# Editing a minibinder against a MarR family regulator

The target was a MarR family transcriptional regulator, possibly just one domain of it.

Target sequence: MLHSIGASAVPPPHRPWDPDDSPDFHASRLLLLVAECGSAPGPHIAGRTKLAKLDFFLRYPAFLERAHTELADTLSGQGAFRASMPEEVEAPMIRYRFGPWDPRYRQFLAFLMARGLITITTSHRPERVRLTSGGKRAAGALADMDEFHPIVTRCRAMRDNLAQWSGTDLKNLVYQLFPEEVADLAYHQEIRP

Starting minibinder, 85 residues: MTKVEELLLEAIELFEKGDNEEELEDTLFEIADEFINTSTEKSKEYEIELKNGDIVTITVYDYDEDILQIVESIYDQMEEYKKRR

The predicted pose of the binder on its target:
């Protein structure tokens, strides 16, 4: 009865778009971000605010393209990233007091910790989001999936440039390049491409 | 001191210096997480003694785990303390 309809074998792309499955997709994106853009050792990303600013460029490919266009003369050995993928259709980020944010980051990070894919270390400040060995294996498996290829591509485009910047420098870049889209928005307004 | 109290002291010190907004923001989110993870109360009042001897009272509310409201509430209370000084 429950399996009498072929629709019960839901296509993989549909599952990531289901509102009830959205935290899993967002958590997977963050895992890939730490895996591809994090600093050795681990890899890790130091500070949630830096994580959020990198995730902003990851979630808004048109903005990443604009940033890379503005930075083209300083980008080593390559042209600027060109957006060719549909933007993520998950809930947009908001303009928060300290820049772009997603109020669900606590949920996404808790999801990853509960599965043993990251640890959050506090021996130094700011706290560091670090991949475990299980997290590295999971990130590798995700990177081989078609639905995550656009995310991995964007992560790798940032790896040797924006990912090396401080969260403060990333925030300042966002405000410089996106005054109407971000800087001038009232707090808690949704950021639109 | 409890971990929440240690982080609150650090947040107040960062706020008063005013020269590292990124570290302040990260600290505020850590306070919110620690409070949600360890408190059995919907709110708790903390008295934080500064190095100059001042006592700053901060009440942390959990806002049903709305982390941004928790962070904003703490930030606004630090601003209120600064205005009264």
């Amino acid at each position: 009865m429950l399996h009498s309809i072929g629709a019960s074998a839901v296509p993989p792309p549909h599952r990531p778009w289901d509102p009830d499955d959205s935290p899993d997709f967002h958590a997977s994106r963050l895992l890939l971000l730490v895996a591809e853009c994090g600093s050795a050792p681990g890899p890790h990303i130091a500070g949630r605010t830096k994580l959020a600013k990198l995730d902003f460029f990851l979630r808004y490919p048109a903005f990443l393209e604009r940033a890379h266009t503005e930075l083209a003369d300083t980008l080593s050995g390559q042209g600027a990233f060109r957006a060719s993928m549909p933007e993520e259709v998950e809930a947009p980020m908001i303009r928060y007091r300290f820049g772009p944010w997603d109020p669900r980051y606590r949920q996404f990070l808790a999801f990853l910790m509960a599965r043993g894919l990251i640890t959050i270390t506090t021996s130094h400040r700011p706290e560091r989001v670090r991949l475990t060995s299980g997290g590295k294996r999971a990130a590798g498996a995700l990177a081989d999936m078609d639905e995550f290829h656009p995310i991995v591509t964007r992560c790798r485009a940032m790896r040797d440039n924006l990912a090396q910047w401080s969260g403060t420098d990333l925030k300042n870049l966002v405000y410089q390049l996106f005054p109407e889209e971000v800087a001038d928005l009232a707090y808690h307004q949704e950021i639109r491409p | 001191m409890t971990k929440v109290e240690e982080l609150l002291l650090e947040a107040i010190e960062l706020f008063e210096k005013g020269d590292n907004e990124e570290e302040l923001e990260d600290t505020l989110f850590e306070i919110a997480d620690e409070f949600i993870n360890t408190s059995t109360e919907k709110s708790k009042e903390y008295e934080i003694e500064l190095k100059n001897g001042d006592i700053v009272t901060i009440t942390v509310y959990d806002y049903d785990e709305d982390i941004l409201q928790i962070v904003e509430s703490i930030y606004d209370q630090m601003e209120e303390y600064k205005k009264r000084r």

The site on the target combined basic residues (R48, R97, R106, R125, K171), an aromatic loop (Y96, F98, W101) and accessible backbone around T49 and G167. The binder met it mainly through helices 2 and 3.

Each trial edited the template, meaning the best binder so far. All structures and binding outcomes here were predictions, with no experimental measurements behind them.

## 1. E to H at position 21

Binder E21, in helix 2, formed a salt bridge with target K171. With histidine there, predicted binding was essentially unchanged, and the template stayed. H21 hardly reached K171, suggesting that this bridge contributed little.

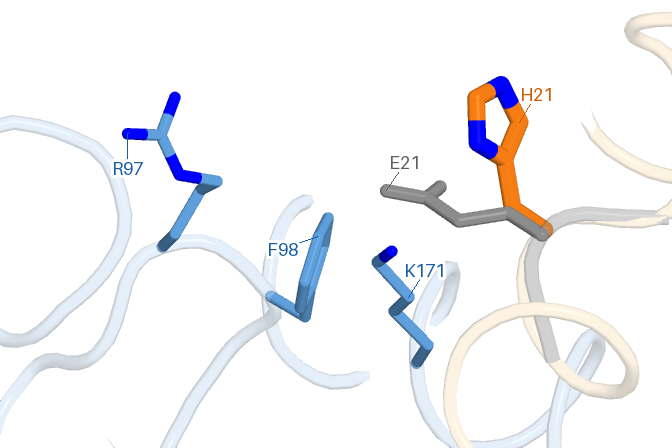
E to H at position 21 near target R97, F98 and K171, with the old side chain gray, the new one orange and target residues blue. The close-ups each come from a single predicted structure, whose polar contacts are dashed; some don't hold up in repeat predictions, and the text doesn't count them.

## 2. L to Q at position 68

In helix 3, L68 rested against target Y96, W101 and P103. Computed binding went up sharply, and the variant became the template. Q68 kept the aromatic contacts but left P103. A polar amide may suit this spot beside the rings better than leucine, though the contacts alone did not explain so large a gain.

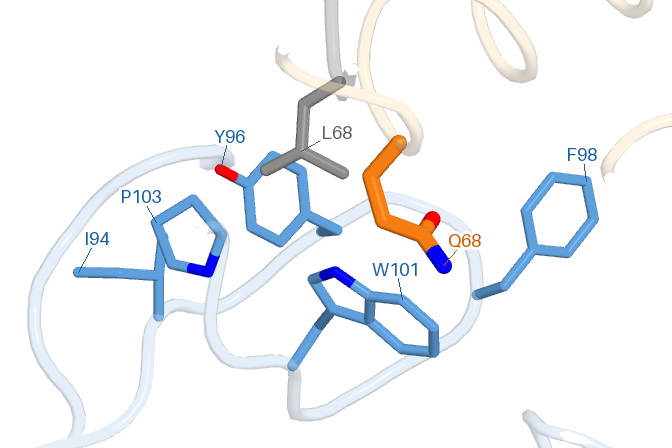
L to Q at position 68, with target Y96, W101 and P103.

## 3. F to I at position 29, N to D at 37, I to E at 67

In helix 2, F29 touched target R48 and W101, and N37 hydrogen-bonded to target R106. I67, in helix 3, grazed both arginines. Predicted affinity increased, and all three edits were carried forward. I29 kept the same partners, while D37 formed a salt bridge with R106 and E67 with R48. Charge pairing or a better fit at 29 could have helped; this trial did not separate them.

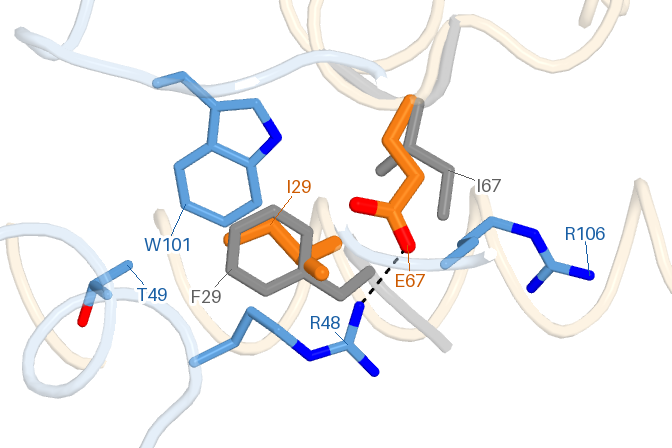
F to I at position 29 and I to E at 67, with target R48, W101 and R106.

## 4. E to R at position 22, E to D at 67, Y to M at 75

Binder E22 hydrogen-bonded to target G167 and T168, E67 paired with target R48, and Y75 lay against target R97 and F98. The variant underperformed badly in silico and was dropped. It could not be placed reliably on the target, leaving the cause uncertain, although arginine could not accept hydrogen bonds as E22 had.

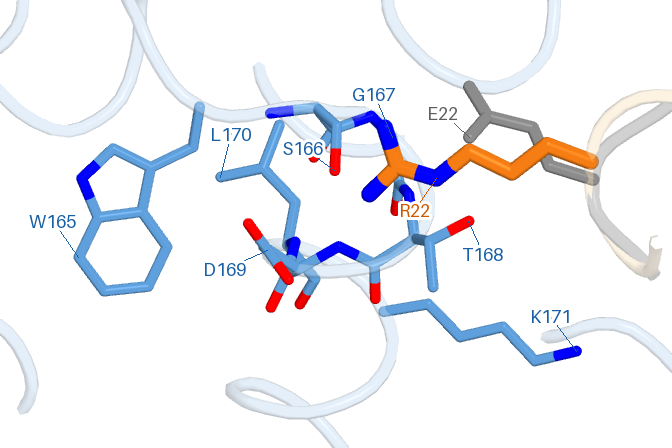
E to R at position 22, overlaid on the template's pose, near target G167, T168 and K171.

## 5. E to Y at position 22

Early in helix 2, E22 engaged the backbone of target G167 and T168, plus the T168 side chain. Predicted binding was reduced, so glutamate stayed. Y22 still touched both residues but hydrogen-bonded to the backbone of target A46 instead, probably a poor substitute for the carboxylate's bonds.

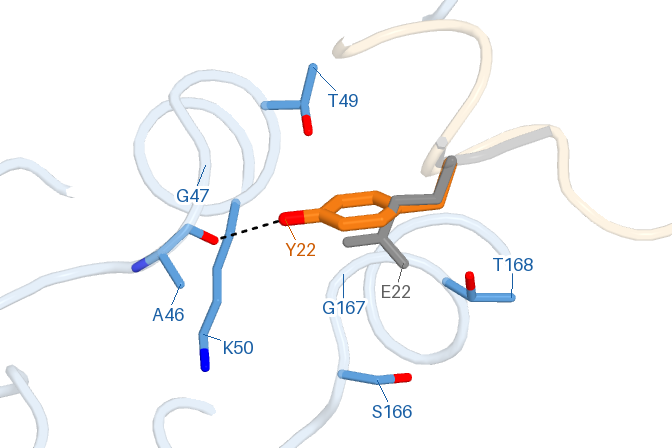
E to Y at position 22, with target A46, T49, G167 and T168.

## 6. Q to W at position 68, Y to W at 75

Q68 contacted target Y96 and W101, while Y75 contacted target R97 and F98. Computed binding went down steeply, and neither edit was kept. Both tryptophans retained those partners, and W68 added F98, but binder D66 lost Y96 and binder E79 lost R97. The bulky rings may have displaced these polar contacts.

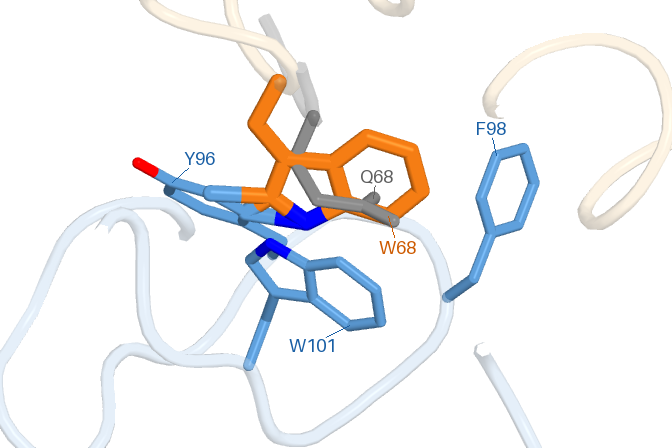
Q to W at position 68, with target Y96, F98 and W101.

## 7. T to S at position 40

T40 sat in a binder loop without lasting contact with the target. Predicted affinity held level, and the template was retained. Serine made no regular contact either, which likely explained the indifference.

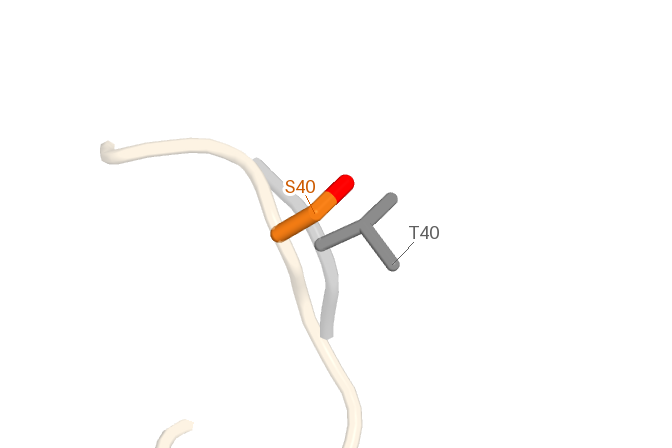
T to S at position 40, with no target residue near enough to show.

## 8. D to S at position 33, Q to L at 68

In helix 2, D33 bridged target R48 and R106; Q68 lay beside target Y96 and W101. The pair underperformed in silico and was discarded. S33 offered only a hydrogen bond to R48, L68 regained target P103, and binder E22 lost its bonds to target G167 and T168. Trial 2 made leucine a suspect, but the missing charge may also have mattered.

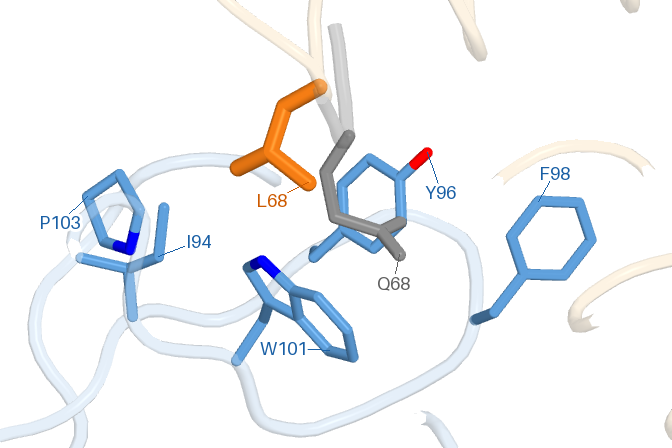
Q to L at position 68, with target Y96, W101 and P103.

## 9. I to F at position 29

I29 nestled against target R48 and W101. Restoring phenylalanine greatly reduced predicted binding, so isoleucine remained. F29 touched the same residues, but binder D26 lost its hydrogen bonds to target T49, suggesting that the ring shifted helix 2. This reversal isolated I29 as important among the edits of trial 3.

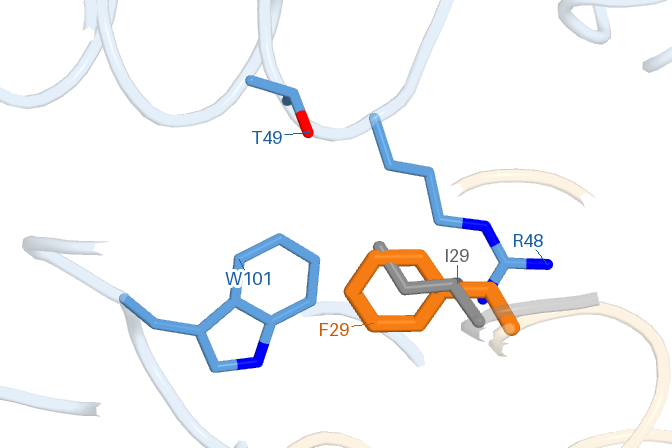
I to F at position 29, with target R48, T49 and W101.

## 10. L to F at position 7, E to Y at 72

L7, in helix 1, skimmed target R125. E72, in helix 3, hydrogen-bonded to target H188 and the R97 backbone. Predicted affinity decreased sharply, and the template stood. F7 leaned on R125, while Y72 kept the backbone bond but lost the one to H188. That loss, or binder D66 parting from target Y96, may have been responsible.

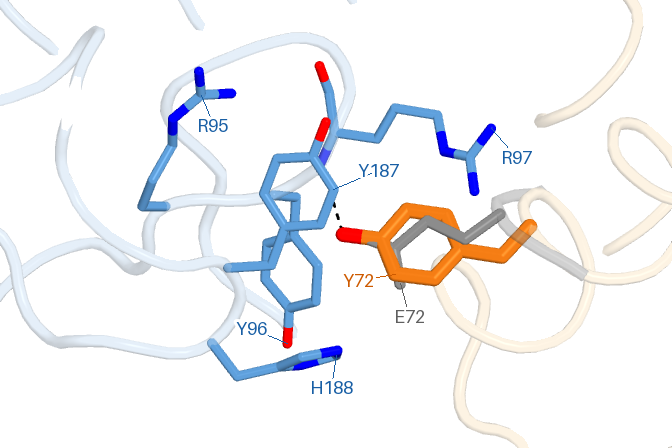
E to Y at position 72, with target Y96, R97 and H188.

## 11. E to L at position 23, Q to K at 69

E23, in helix 2, had no consistent partner, and Q69, in helix 3, only brushed target Y96 and H188. This variant outperformed the template in silico and replaced it. L23 settled against target R125 and P126, and K69 against H188. Added packing at either position could account for the gain.

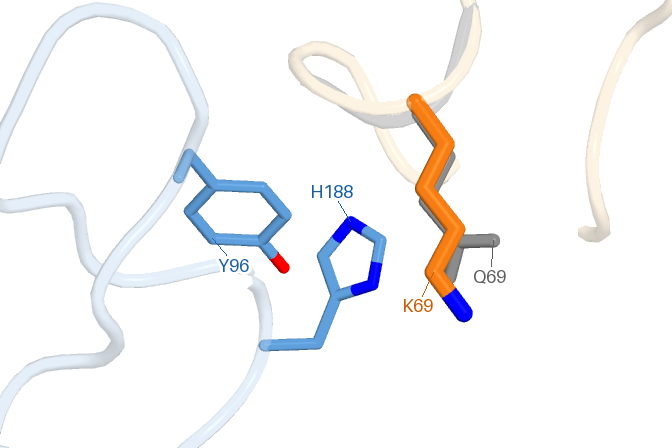
Q to K at position 69, with target Y96 and H188.

## 12. E to M at position 67, Y to D at 75

E67 had a salt bridge to target R48 and a hydrogen bond to target W101; Y75 lay along target R97 and F98. Computed binding barely moved, and the edits were not adopted. M67 rested on target W101 and R106, while D75 paired with R97 as binder E79 let go of it. Gains and losses may have cancelled.

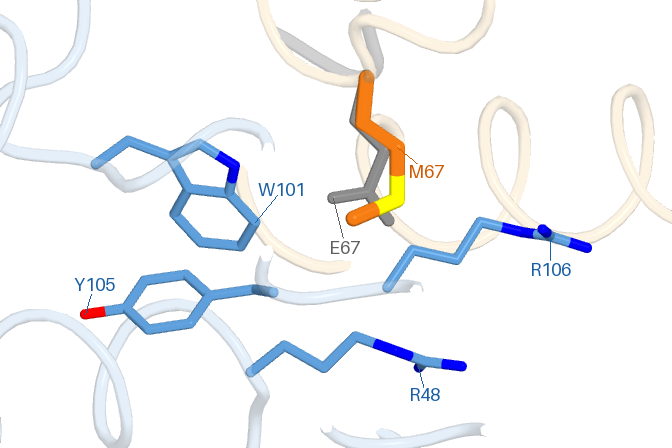
E to M at position 67, with target R48, W101 and R106.

## 13. Y to Q at position 75

The ring of Y75, in helix 3, met target R97 and F98. Predicted binding was about the same with glutamine, so tyrosine stayed. Q75 reached both residues too, implying that an aromatic ring was unnecessary.

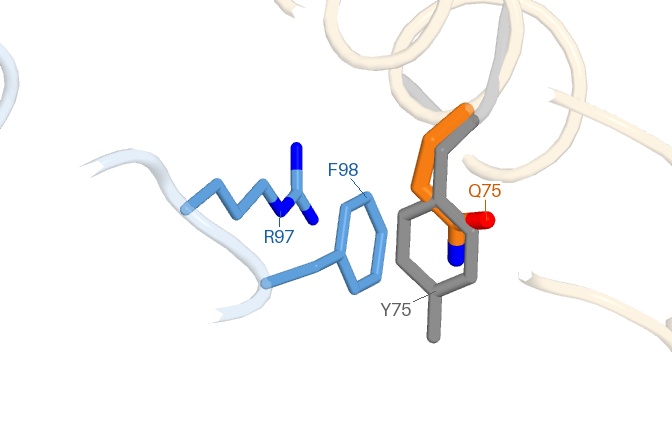
Y to Q at position 75, with target R97 and F98.

## 14. E to T at position 30, E to Y at 72

In helix 2, E30 engaged target R125 and the E127 backbone; E72 bonded to target R97 and H188. Computed binding went far down, and both edits were dropped. T30 hydrogen-bonded to target R48 instead, and Y72 merely touched R97. Y72 had now featured in two large losses, which implicated it without isolating it.

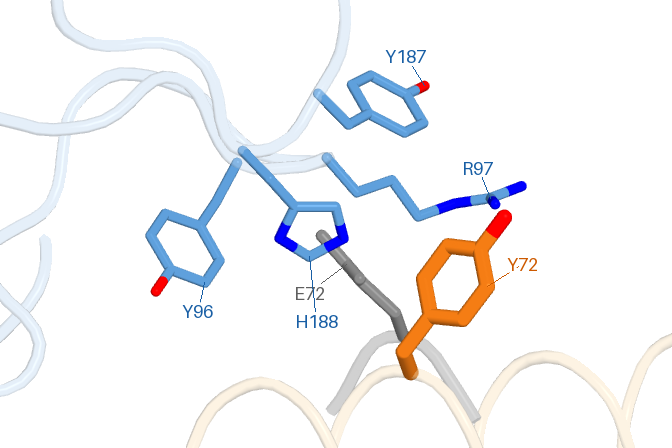
E to Y at position 72, with target Y96, R97, Y187 and H188.

## 15. E to Y at position 10, E to A at 72, Y to G at 75

E10, in helix 1, paired with target R125, while E72 and Y75 together covered target R97, F98 and H188. A large decrease in predicted affinity left the template in place. Y10 touched R125 without a salt bridge, and A72 and G75 had no lasting contacts. Stripping helix 3 of these side chains probably hurt, and glycine may also have destabilized it.

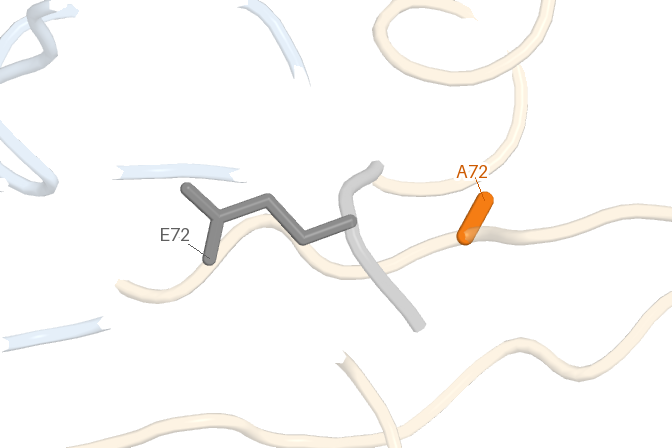
E to A at position 72, with the old binder overlaid on the new pose and no target residue near enough to show.

## 16. Y to V at position 75, E to V at 79

Y75 adjoined target R97 and F98, and binder E79 formed a salt bridge with R97. Predicted binding was effectively unchanged, as was the template. V75 kept both contacts, while V79 scarcely reached R97, so that bridge appeared dispensable.

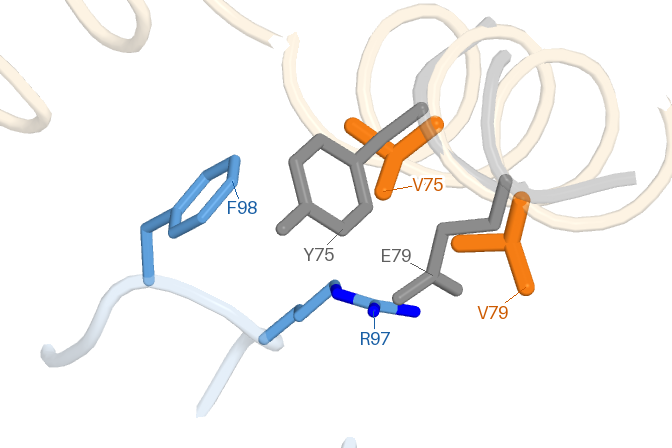
Y to V at position 75 and E to V at 79, with target R97 and F98.

## 17. E to S at position 10, D to S at 26, E to A at 79

E10 and E79 paired with target R125 and R97, respectively. D26, in helix 2, hydrogen-bonded to the backbone of target R48 and T49 and to the T49 side chain. Predicted affinity decreased, and the edits were set aside. Both salt bridges vanished, and S26 touched only target P126. Losing the D26 hydrogen bonds was a plausible cause, though not one tested alone.

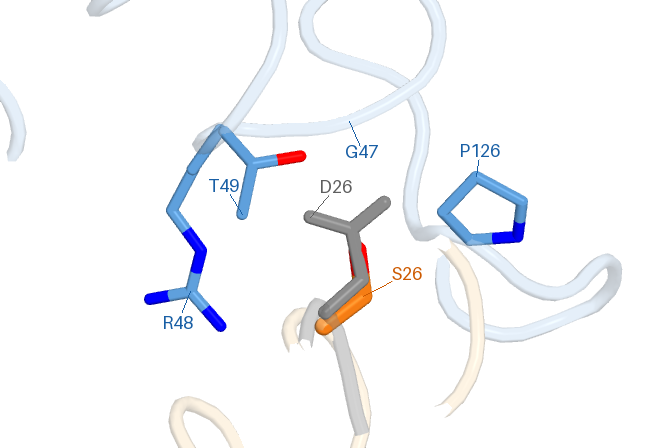
D to S at position 26, with target G47, R48, T49 and P126.

## The resulting design and what the target favored

The best design came from trial 11 and far outperformed the start in silico. It carried L23, I29, D37, E67, Q68 and K69, and its interface was predicted with confidence.

Final sequence: MTKVEELLLEAIELFEKGDNEELLEDTLIEIADEFIDTSTEKSKEYEIELKNGDIVTITVYDYDEDEQKIVESIYDQMEEYKKRR

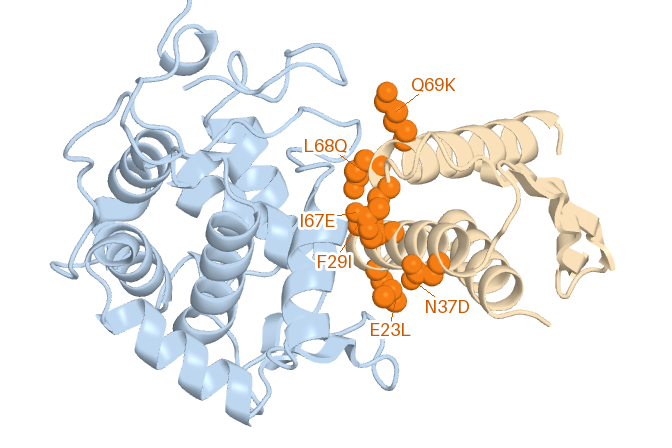
The final complex, with the target pale blue, the binder pale orange and side chains that differ from the start as orange spheres.

The clearest preferences in the predictions were for isoleucine over phenylalanine at binder position 29 and glutamine over leucine at 68, both beside target W101. Glutamate was also favored over tyrosine at 22, facing target G167 and T168.

Combined edits suggested, less firmly, keeping acids at binder positions 26, 30, 33 and 72, where they met the target's backbone, arginines and H188. Leucine at 23 and lysine at 69 were favored as a pair. Binder positions 21, 40, 75 and 79 tolerated some substitutions, and the salt bridge from 67 appeared replaceable.

The predictions argued against adding aromatic bulk: every variant that introduced F, Y or W lost computed binding, although only those at 22 and 29 were tested singly. Overall, they favored an acidic binding face with intact hydrogen bonds to the target's backbone and moderately sized side chains against its aromatic loop.